# Designing a minibinder for a Patescibacteria response regulatory domain

The target is a response regulatory domain-containing protein from the Patescibacteria group.

Target sequence: MSKKILIIEDETALLYALQSQLAVSGYQPLAADDGEKALKILEKEKPNAIILDIILPKMDGWAFLKKIKSGEKTKNIPVIIVSNLSDEASQARGIELGAKDYLVKTNYTISELVDKIKELTK

Starting binder: QSRRRRREARFEALLKLLEIVIRLGKERIAEEGTITEEDMEEIMEEAIEEYNERFGPSGFSDDELDEVYELAYQIFLEELRRSQ

Backbone model:
Amino acid sequence: MSKKILIIEDETALLYALQSQLAVSGYQPLAADDGEKALKILEKEKPNAIILDIILPKMDGWAFLKKIKSGEKTKNIPVIIVSNLSDEASQARGIELGAKDYLVKTNYTISELVDKIKELTK
Amino acid sequence: QSRRRRREARFEALLKLLEIVIRLGKERIAEEGTITEEDMEEIMEEAIEEYNERFGPSGFSDDELDEVYELAYQIFLEELRRSQ
């Protein structure tokens, strides 16, 4: 059984790239381009990990992270933040709220970002 | 700070180019049912022209263009596999 990874990302090209690269790597990607779609997926699916961009349209990504980590069905799903927010306070906040890791998008090429995600979700 | 801003700008530029490539490739798949390496070369040239018209020349390196090409082509191959 392949691992399911929920990717929450509003940049369409990046979402397509992550989906494709993870699928080729043997994962089952689940994609959401906003938090409402992500919550609907979580009602029906139990992913092995969540890739979360904090900067999302129409939604407070921090509030979303808190919701995931307080929910009985979702609190144990590892969350990896992947975001352009690079300041130390944001990174510390993500870990404090229970994220497994925080990756700053712009420290990586897209291929390197995928490699880091694969490493963290083995 | 300025290294961070440059990296952010390059990351954004690559995503904008990739977005154009994906749109053009999806249009080609919708019209023709497939996409070839020759199609990809044409799409890359068109995407660079469109990018430059909309955002000004970004001076993409060969490595950057290769990354966009490979990412996009893999996206299209996955899409074609699933649609069958």

Every structure and outcome here comes from computational prediction, and none has been measured.

## Where helices 1 and 3 meet the target

The first round makes three swaps in the binder: L15A, K26Q and Q74K. Leu15 rests on the target's Leu14 and Lys26 on its Tyr16, while Gln74 lies against its Val24 and forms a backbone hydrogen bond with its Ser20. The variant should bind far less tightly than the running best, which is so far the starting design. No reliable bound structure emerges. Shrinking leucine to alanine may leave a cavity, but any of the swaps could be responsible.

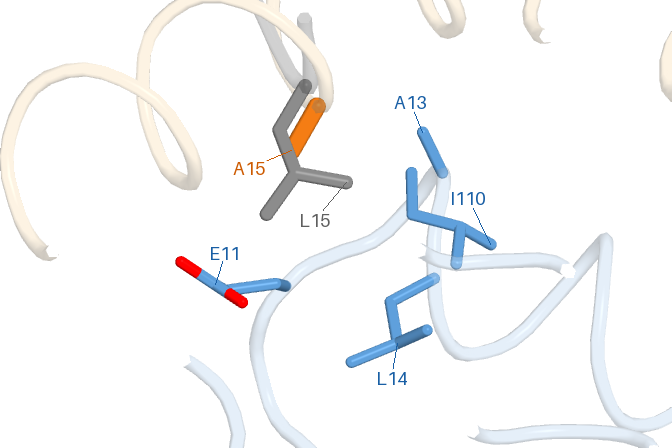
L15A near the target's Glu11, Ala13 and Leu14, with the old side chain in gray, the new one in orange and target residues in blue. Only one of the repeated predictions is pictured each time, with dashes for its possible hydrogen bonds; a bond that most other predictions lack is treated as absent in the text.

Next come E8S, L18F and I75T. The binder's Glu8, Leu18 and Ile75 meet the target at Thr106, Ala13 and the Tyr16–Ala17 pair, respectively. Carrying these swaps, the binder is predicted to bind much worse, and its placement becomes uncertain. Threonine brings a hydroxyl to a nonpolar contact, and phenylalanine may crowd Ala13, though neither is tested alone.

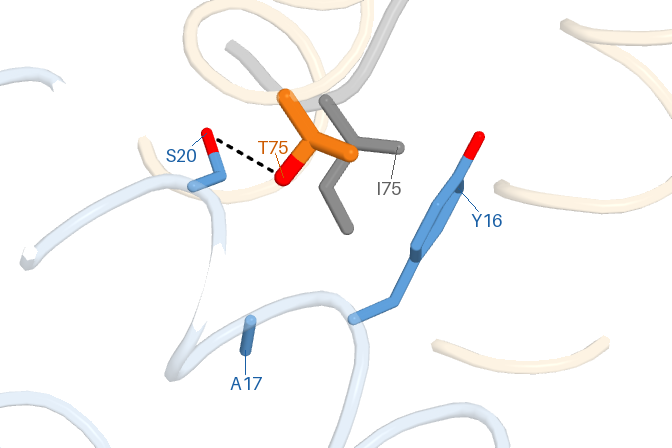
I75T beside the target's Tyr16, Ala17 and Ser20.

Round 3 puts aromatic rings on helix 1 with E8F and L15Y, replacing the side chains that touch the target's Thr106 and Leu14. Following these swaps, the modelled complex is far less stable, with no convincing arrangement of the two chains. One or both rings may be too bulky.

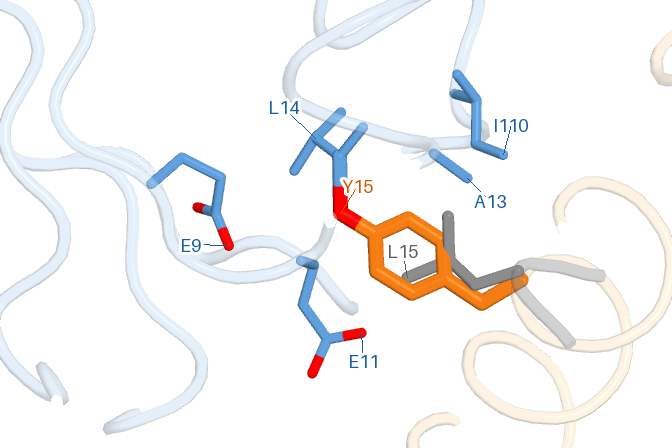
L15Y near the target's Glu11, Ala13 and Leu14.

Round 4 tries E19R alone, at a binder glutamate that only grazes the target's Ala13. This variant is expected to bind more tightly than the running best. The new Arg19 forms a salt bridge with the target's Glu11, so a likely repulsion between acids gives way to an attraction. E19R is carried forward.

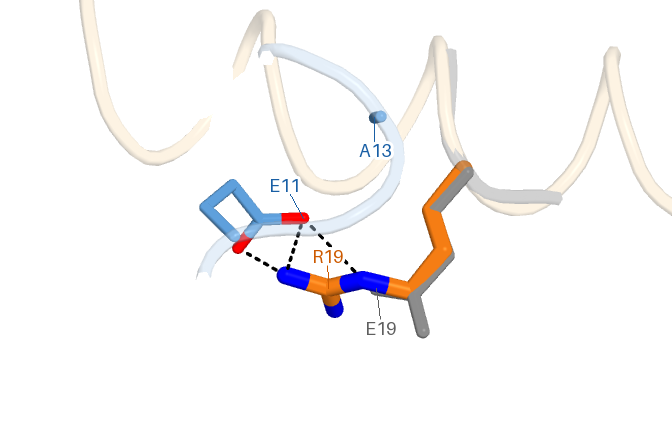
E19R with the target's Glu11 and Ala13.

## The Thr106 loop region and the face of helix 3

Round 5 pairs E8D with L71I. The binder's Glu8 leans on the target's Thr106, and Leu71 on its Gln21 and Ile110. With both swaps, predicted binding is about the same as the running best's. Asp8 stays against Thr106 and adds a hydrogen bond to it, while Ile71 keeps Ile110 and trades Gln21 for Ala17. Both swaps preserve the side chain's character, which may be why the pair is tolerated. Neither is kept.

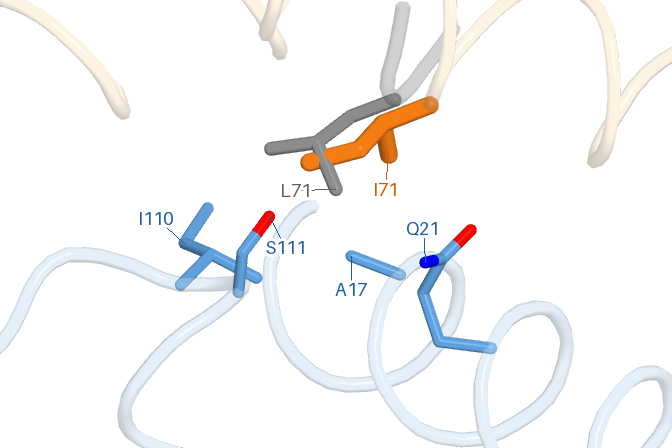
L71I among the target's Ala17, Gln21, Ile110 and Ser111.

E8D returns in round 6, now with E78K. The binder's Glu8 still sits on the target's Thr106, and Glu78 brushes its Ser20 and Ala23. After these swaps, the complex is computed to be much less stable. Asp8 behaves as before, and Lys78 only skims the target's Gln19. The binder's Lys26 goes from packing against Tyr16 to hydrogen bonding with it, and Ile75 loses Ala17. Since E8D was tolerated alongside L71I, the lysine is the likelier cause.

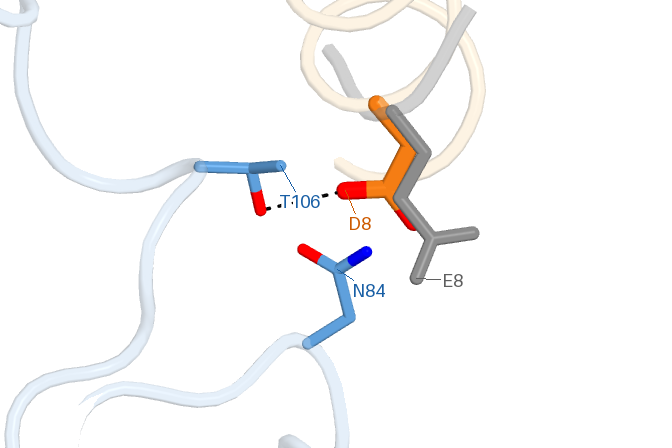
E8D near the target's Asn84 and Thr106.

Round 7 combines A72G, E78F and S83A. The binder's Ala72 and Ser83 make no lasting contact, and Glu78 has only its light touch on the target's Ser20 and Ala23. The variant should hold the target more tightly than the running best. Phe78 settles onto both of those residues, and the binder's Lys26 gains a hydrogen bond to Tyr16. Gly72 and Ala83 remain off the interface. A flat ring covering small side chains is a plausible source of the gain, although E78F is not isolated. All three swaps stay.

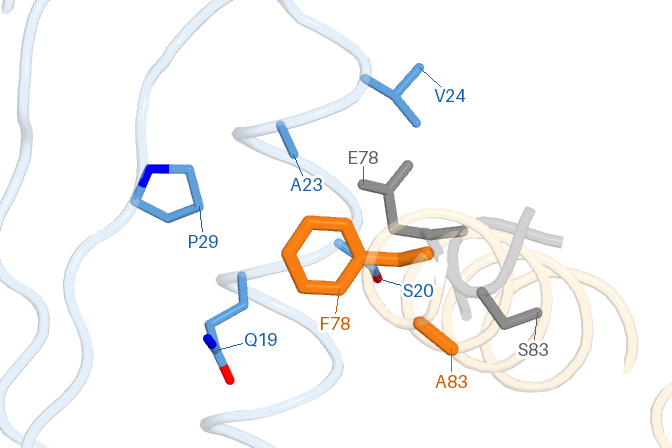
E78F and S83A, with the target's Gln19, Ser20, Ala23, Val24 and Pro29.

## Around the target's Ala13 and Ile110

Round 8 brings E8M, L18Y and E67K. The binder's Glu8 and Leu18 contact the target's Thr106 and Ala13, and Glu67 hydrogen bonds to the backbone of its Ile110. So changed, the binder is predicted to bind far worse than the running best and finds no dependable position. Tyrosine may not fit against Ala13, and lysine cannot accept a hydrogen bond from a backbone amide as glutamate can.

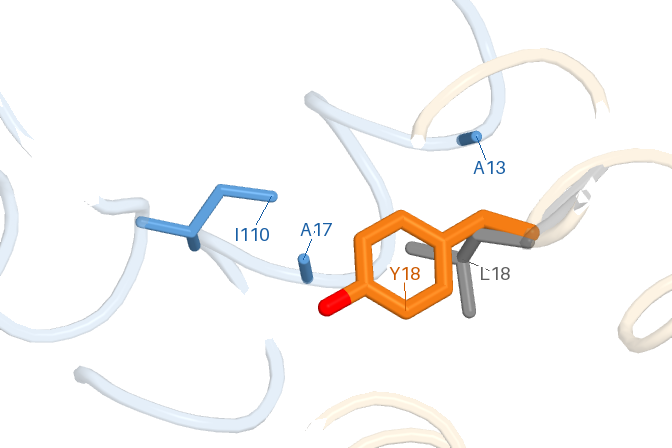
L18Y, with the variant laid onto the earlier design's pose, near the target's Ala13, Ala17 and Ile110.

In round 9, L18I, I22V and I75W reshape neighbouring nonpolar contacts. The binder's Leu18 touches the target's Ala13, Ile22 spans Ala13 and Tyr16, and Ile75 covers Tyr16 and Ala17. The resulting complex is much less stable in the prediction. Ile18 keeps Ala13, but the shorter Val22 loses it, and Trp75 leaves Ala17 to lie across Tyr16, Gln19 and Ser20. The binder's Leu15 picks up Ala13 and Leu71 picks up Ala17, while Glu67 loses its hydrogen bond. These shifts suggest that the helices sit differently, perhaps to make room for tryptophan.

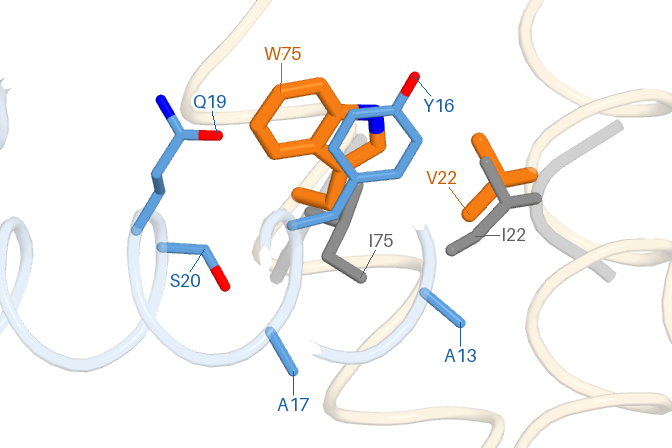
I75W and I22V, with the target's Ala13, Tyr16, Ala17, Gln19 and Ser20.

Round 10 tests R19W, E67A and E79D. The binder's Arg19 pairs with the target's Glu11, Glu67 bonds to the Ile110 backbone, and Glu79 just reaches Tyr16. The variant is expected to bind far less tightly than the running best, and no trustworthy complex appears. Tryptophan cannot form the salt bridge that came with the gain in round 4, which probably explains part of the drop.

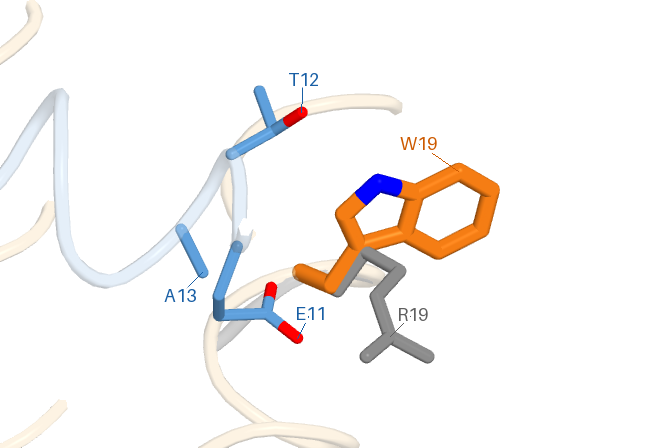
R19W, with the variant laid onto the earlier design's pose, beside the target's Glu11, Thr12 and Ala13.

## The target's Lys105 and Tyr16

Round 11 makes R7Q, F11L and L18F. The binder's Arg7 grazes the target's Thr106 and Asn107, Phe11 nestles against Lys105, Thr106 and Ile110, and Leu18 meets Ala13. With these swaps, computed binding is much worse, and the binder's location is again unclear. Leucine may fill Phe11's space poorly. L18F also figured in round 2's large drop, so it too is suspect.

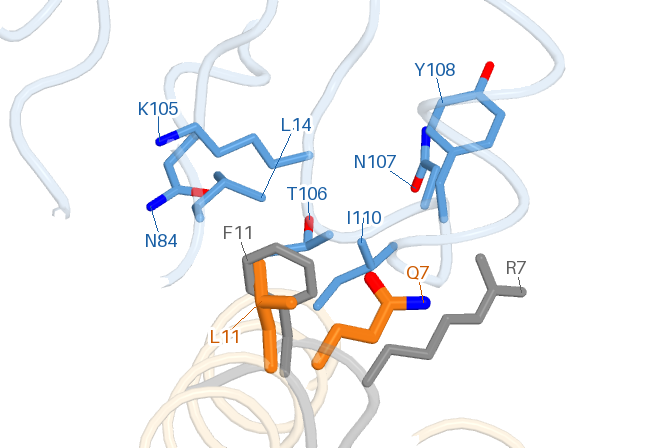
F11L and R7Q near the target's Lys105, Thr106, Asn107 and Ile110.

Round 12 replaces two binder glutamates through E64H and E79L. Glu64 has no regular partner on the target, and Glu79 makes glancing contact with its Tyr16. Following the swaps, the modelled complex is more stable. His64 stays clear of the target, while Leu79 presses against Tyr16 and the binder's Phe78 extends to Gln19. The binder's Lys26 stops packing on Tyr16 but keeps its hydrogen bond, and Glu67 loses its bond to Ile110. Leucine probably suits the aromatic ring better than a carboxylate does, though E64H may contribute. Both swaps join the running best.

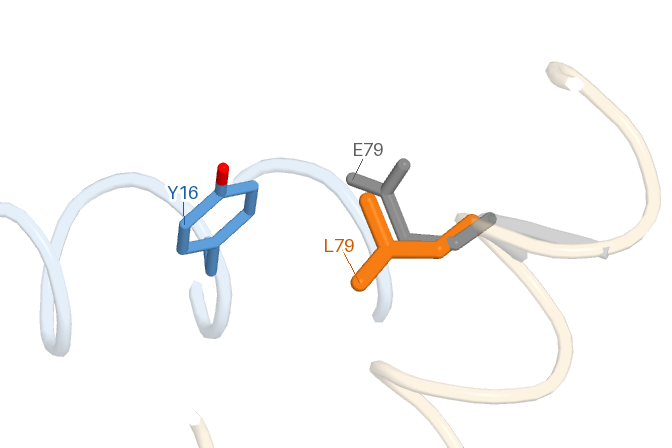
E79L beside the target's Tyr16.

Round 13 introduces L18M, K26R and L71K. The binder's Leu18 rests on the target's Ala13, Lys26 hydrogen bonds to Tyr16, and Leu71 sits against Gln21 and Ile110. This variant should bind much more weakly than the running best. Arg26 preserves the hydrogen bond, and Lys71 keeps its neighbours and even bonds to the target's Ser111. However, Met18 makes only faint contacts, and the binder's Leu15 lets go of Leu14. Looser packing and a charge beside Ile110 may outweigh the added bond.

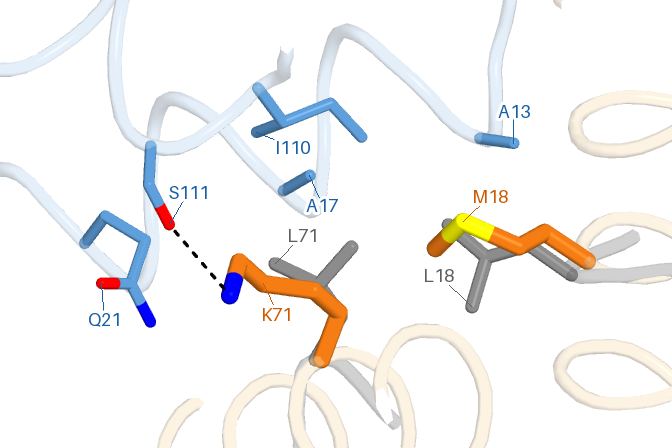
L71K and L18M among the target's Ala13, Ala17, Gln21, Ile110 and Ser111.

Round 14 tries R7Y, F11E and L71V. The binder's Arg7 brushes the target's Thr106 and Asn107, Phe11 lies on Lys105 and Thr106, and Leu71 meets Gln21 and Ile110. Carrying these swaps, the binder is predicted to bind far worse. Tyr7 hardly reaches Thr106, and the binder's new Glu11 only skims the target's Tyr108, Thr109 and Ile110. Val71 touches just Ala17, and Leu15 again loses Leu14. Reduced nonpolar contact on both helices is the likely cost.

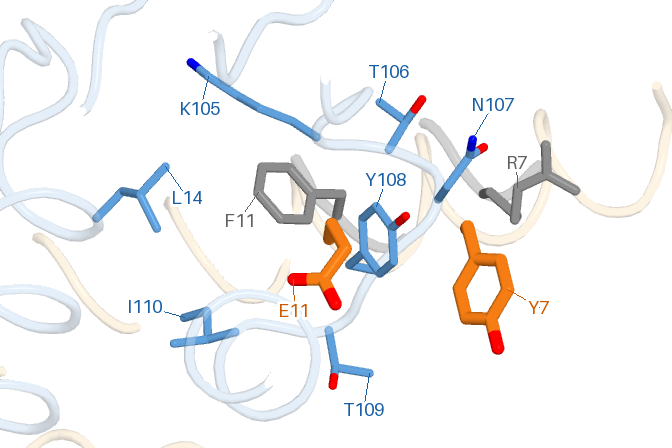
R7Y and F11E near the target's Lys105, Thr106, Tyr108 and Ile110.

## The far end of helix 3

Round 15 reverses a charge with R81E, at a binder arginine that has no consistent target contact. The complex is computed to be about as stable as before. Glu81 finds no partner either, which probably explains why the charge matters so little. The swap is not kept.

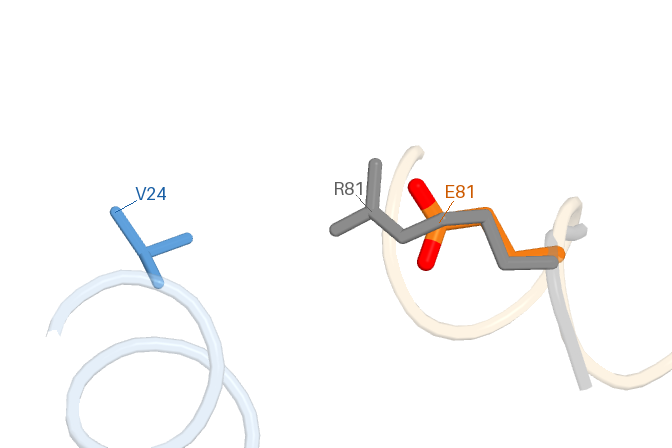
R81E near the target's Val24.

Round 16 couples E8V with F78I. The binder's Glu8 touches the target's Thr106, and Phe78 spreads over Gln19, Ser20, Ala23 and Pro29. The variant is expected to bind far less tightly than the running best. Val8 still meets Thr106, but Ile78 retains only Ser20, and the binder's Leu79 loses Tyr16. Isoleucine seems unable to cover the patch as the ring does, though E8V may share the blame.

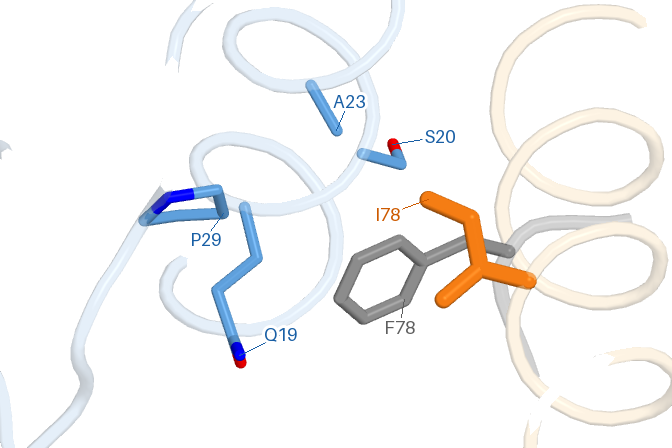
F78I with the target's Gln19, Ser20, Ala23 and Pro29.

## What this target wants from a binder

The best design overall comes from round 12 and carries E19R, E64H, A72G, E78F, E79L and S83A. It has a confidently modelled interface and is predicted to bind far better than the starting design.

Final binder: QSRRRRREARFEALLKLLRIVIRLGKERIAEEGTITEEDMEEIMEEAIEEYNERFGPSGFSDDHLDEVYELGYQIFLFLLRRAQ

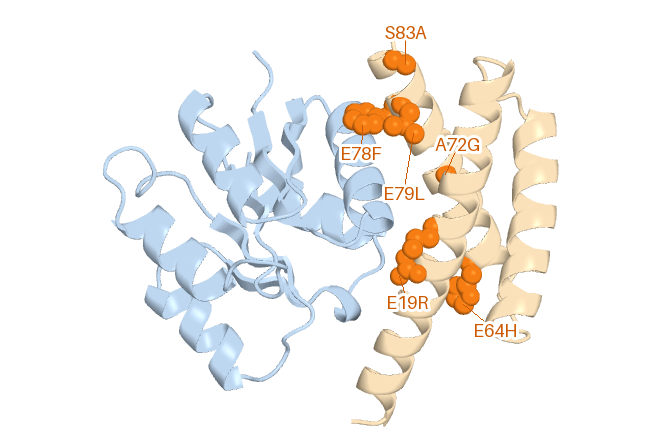
The whole final complex, with the target in pale blue, the binder in pale orange and side chains that differ from the start as orange spheres.

The predictions favor a closely fitted nonpolar core: the binder's Leu15, Leu18, Ile22, Leu71 and Ile75, facing the target's Ala13, Leu14, Tyr16, Ala17 and Ile110. The binder's Phe11 extends that surface to the target's Lys105 and Thr106, next to the contacts from the binder's Glu8 to Thr106 and from Arg4 to Ser86.

At the edges, they favor arginine at binder position 19, opposite the target's Glu11, which is the only gain traced to a single swap. They also favor an aromatic ring at 78 over the target's Ser20 and Ala23, and leucine at 79 against its Tyr16, with the binder's Lys26 hydrogen bonding to that tyrosine.

They argue against aromatic rings at binder positions 15, 18 and 75, against replacing Phe11, against lysine at 71 or 78, and against trimming the core. These warnings rest on combined swaps, so each is tentative. An added hydrogen bond does not appear to make up for lost packing.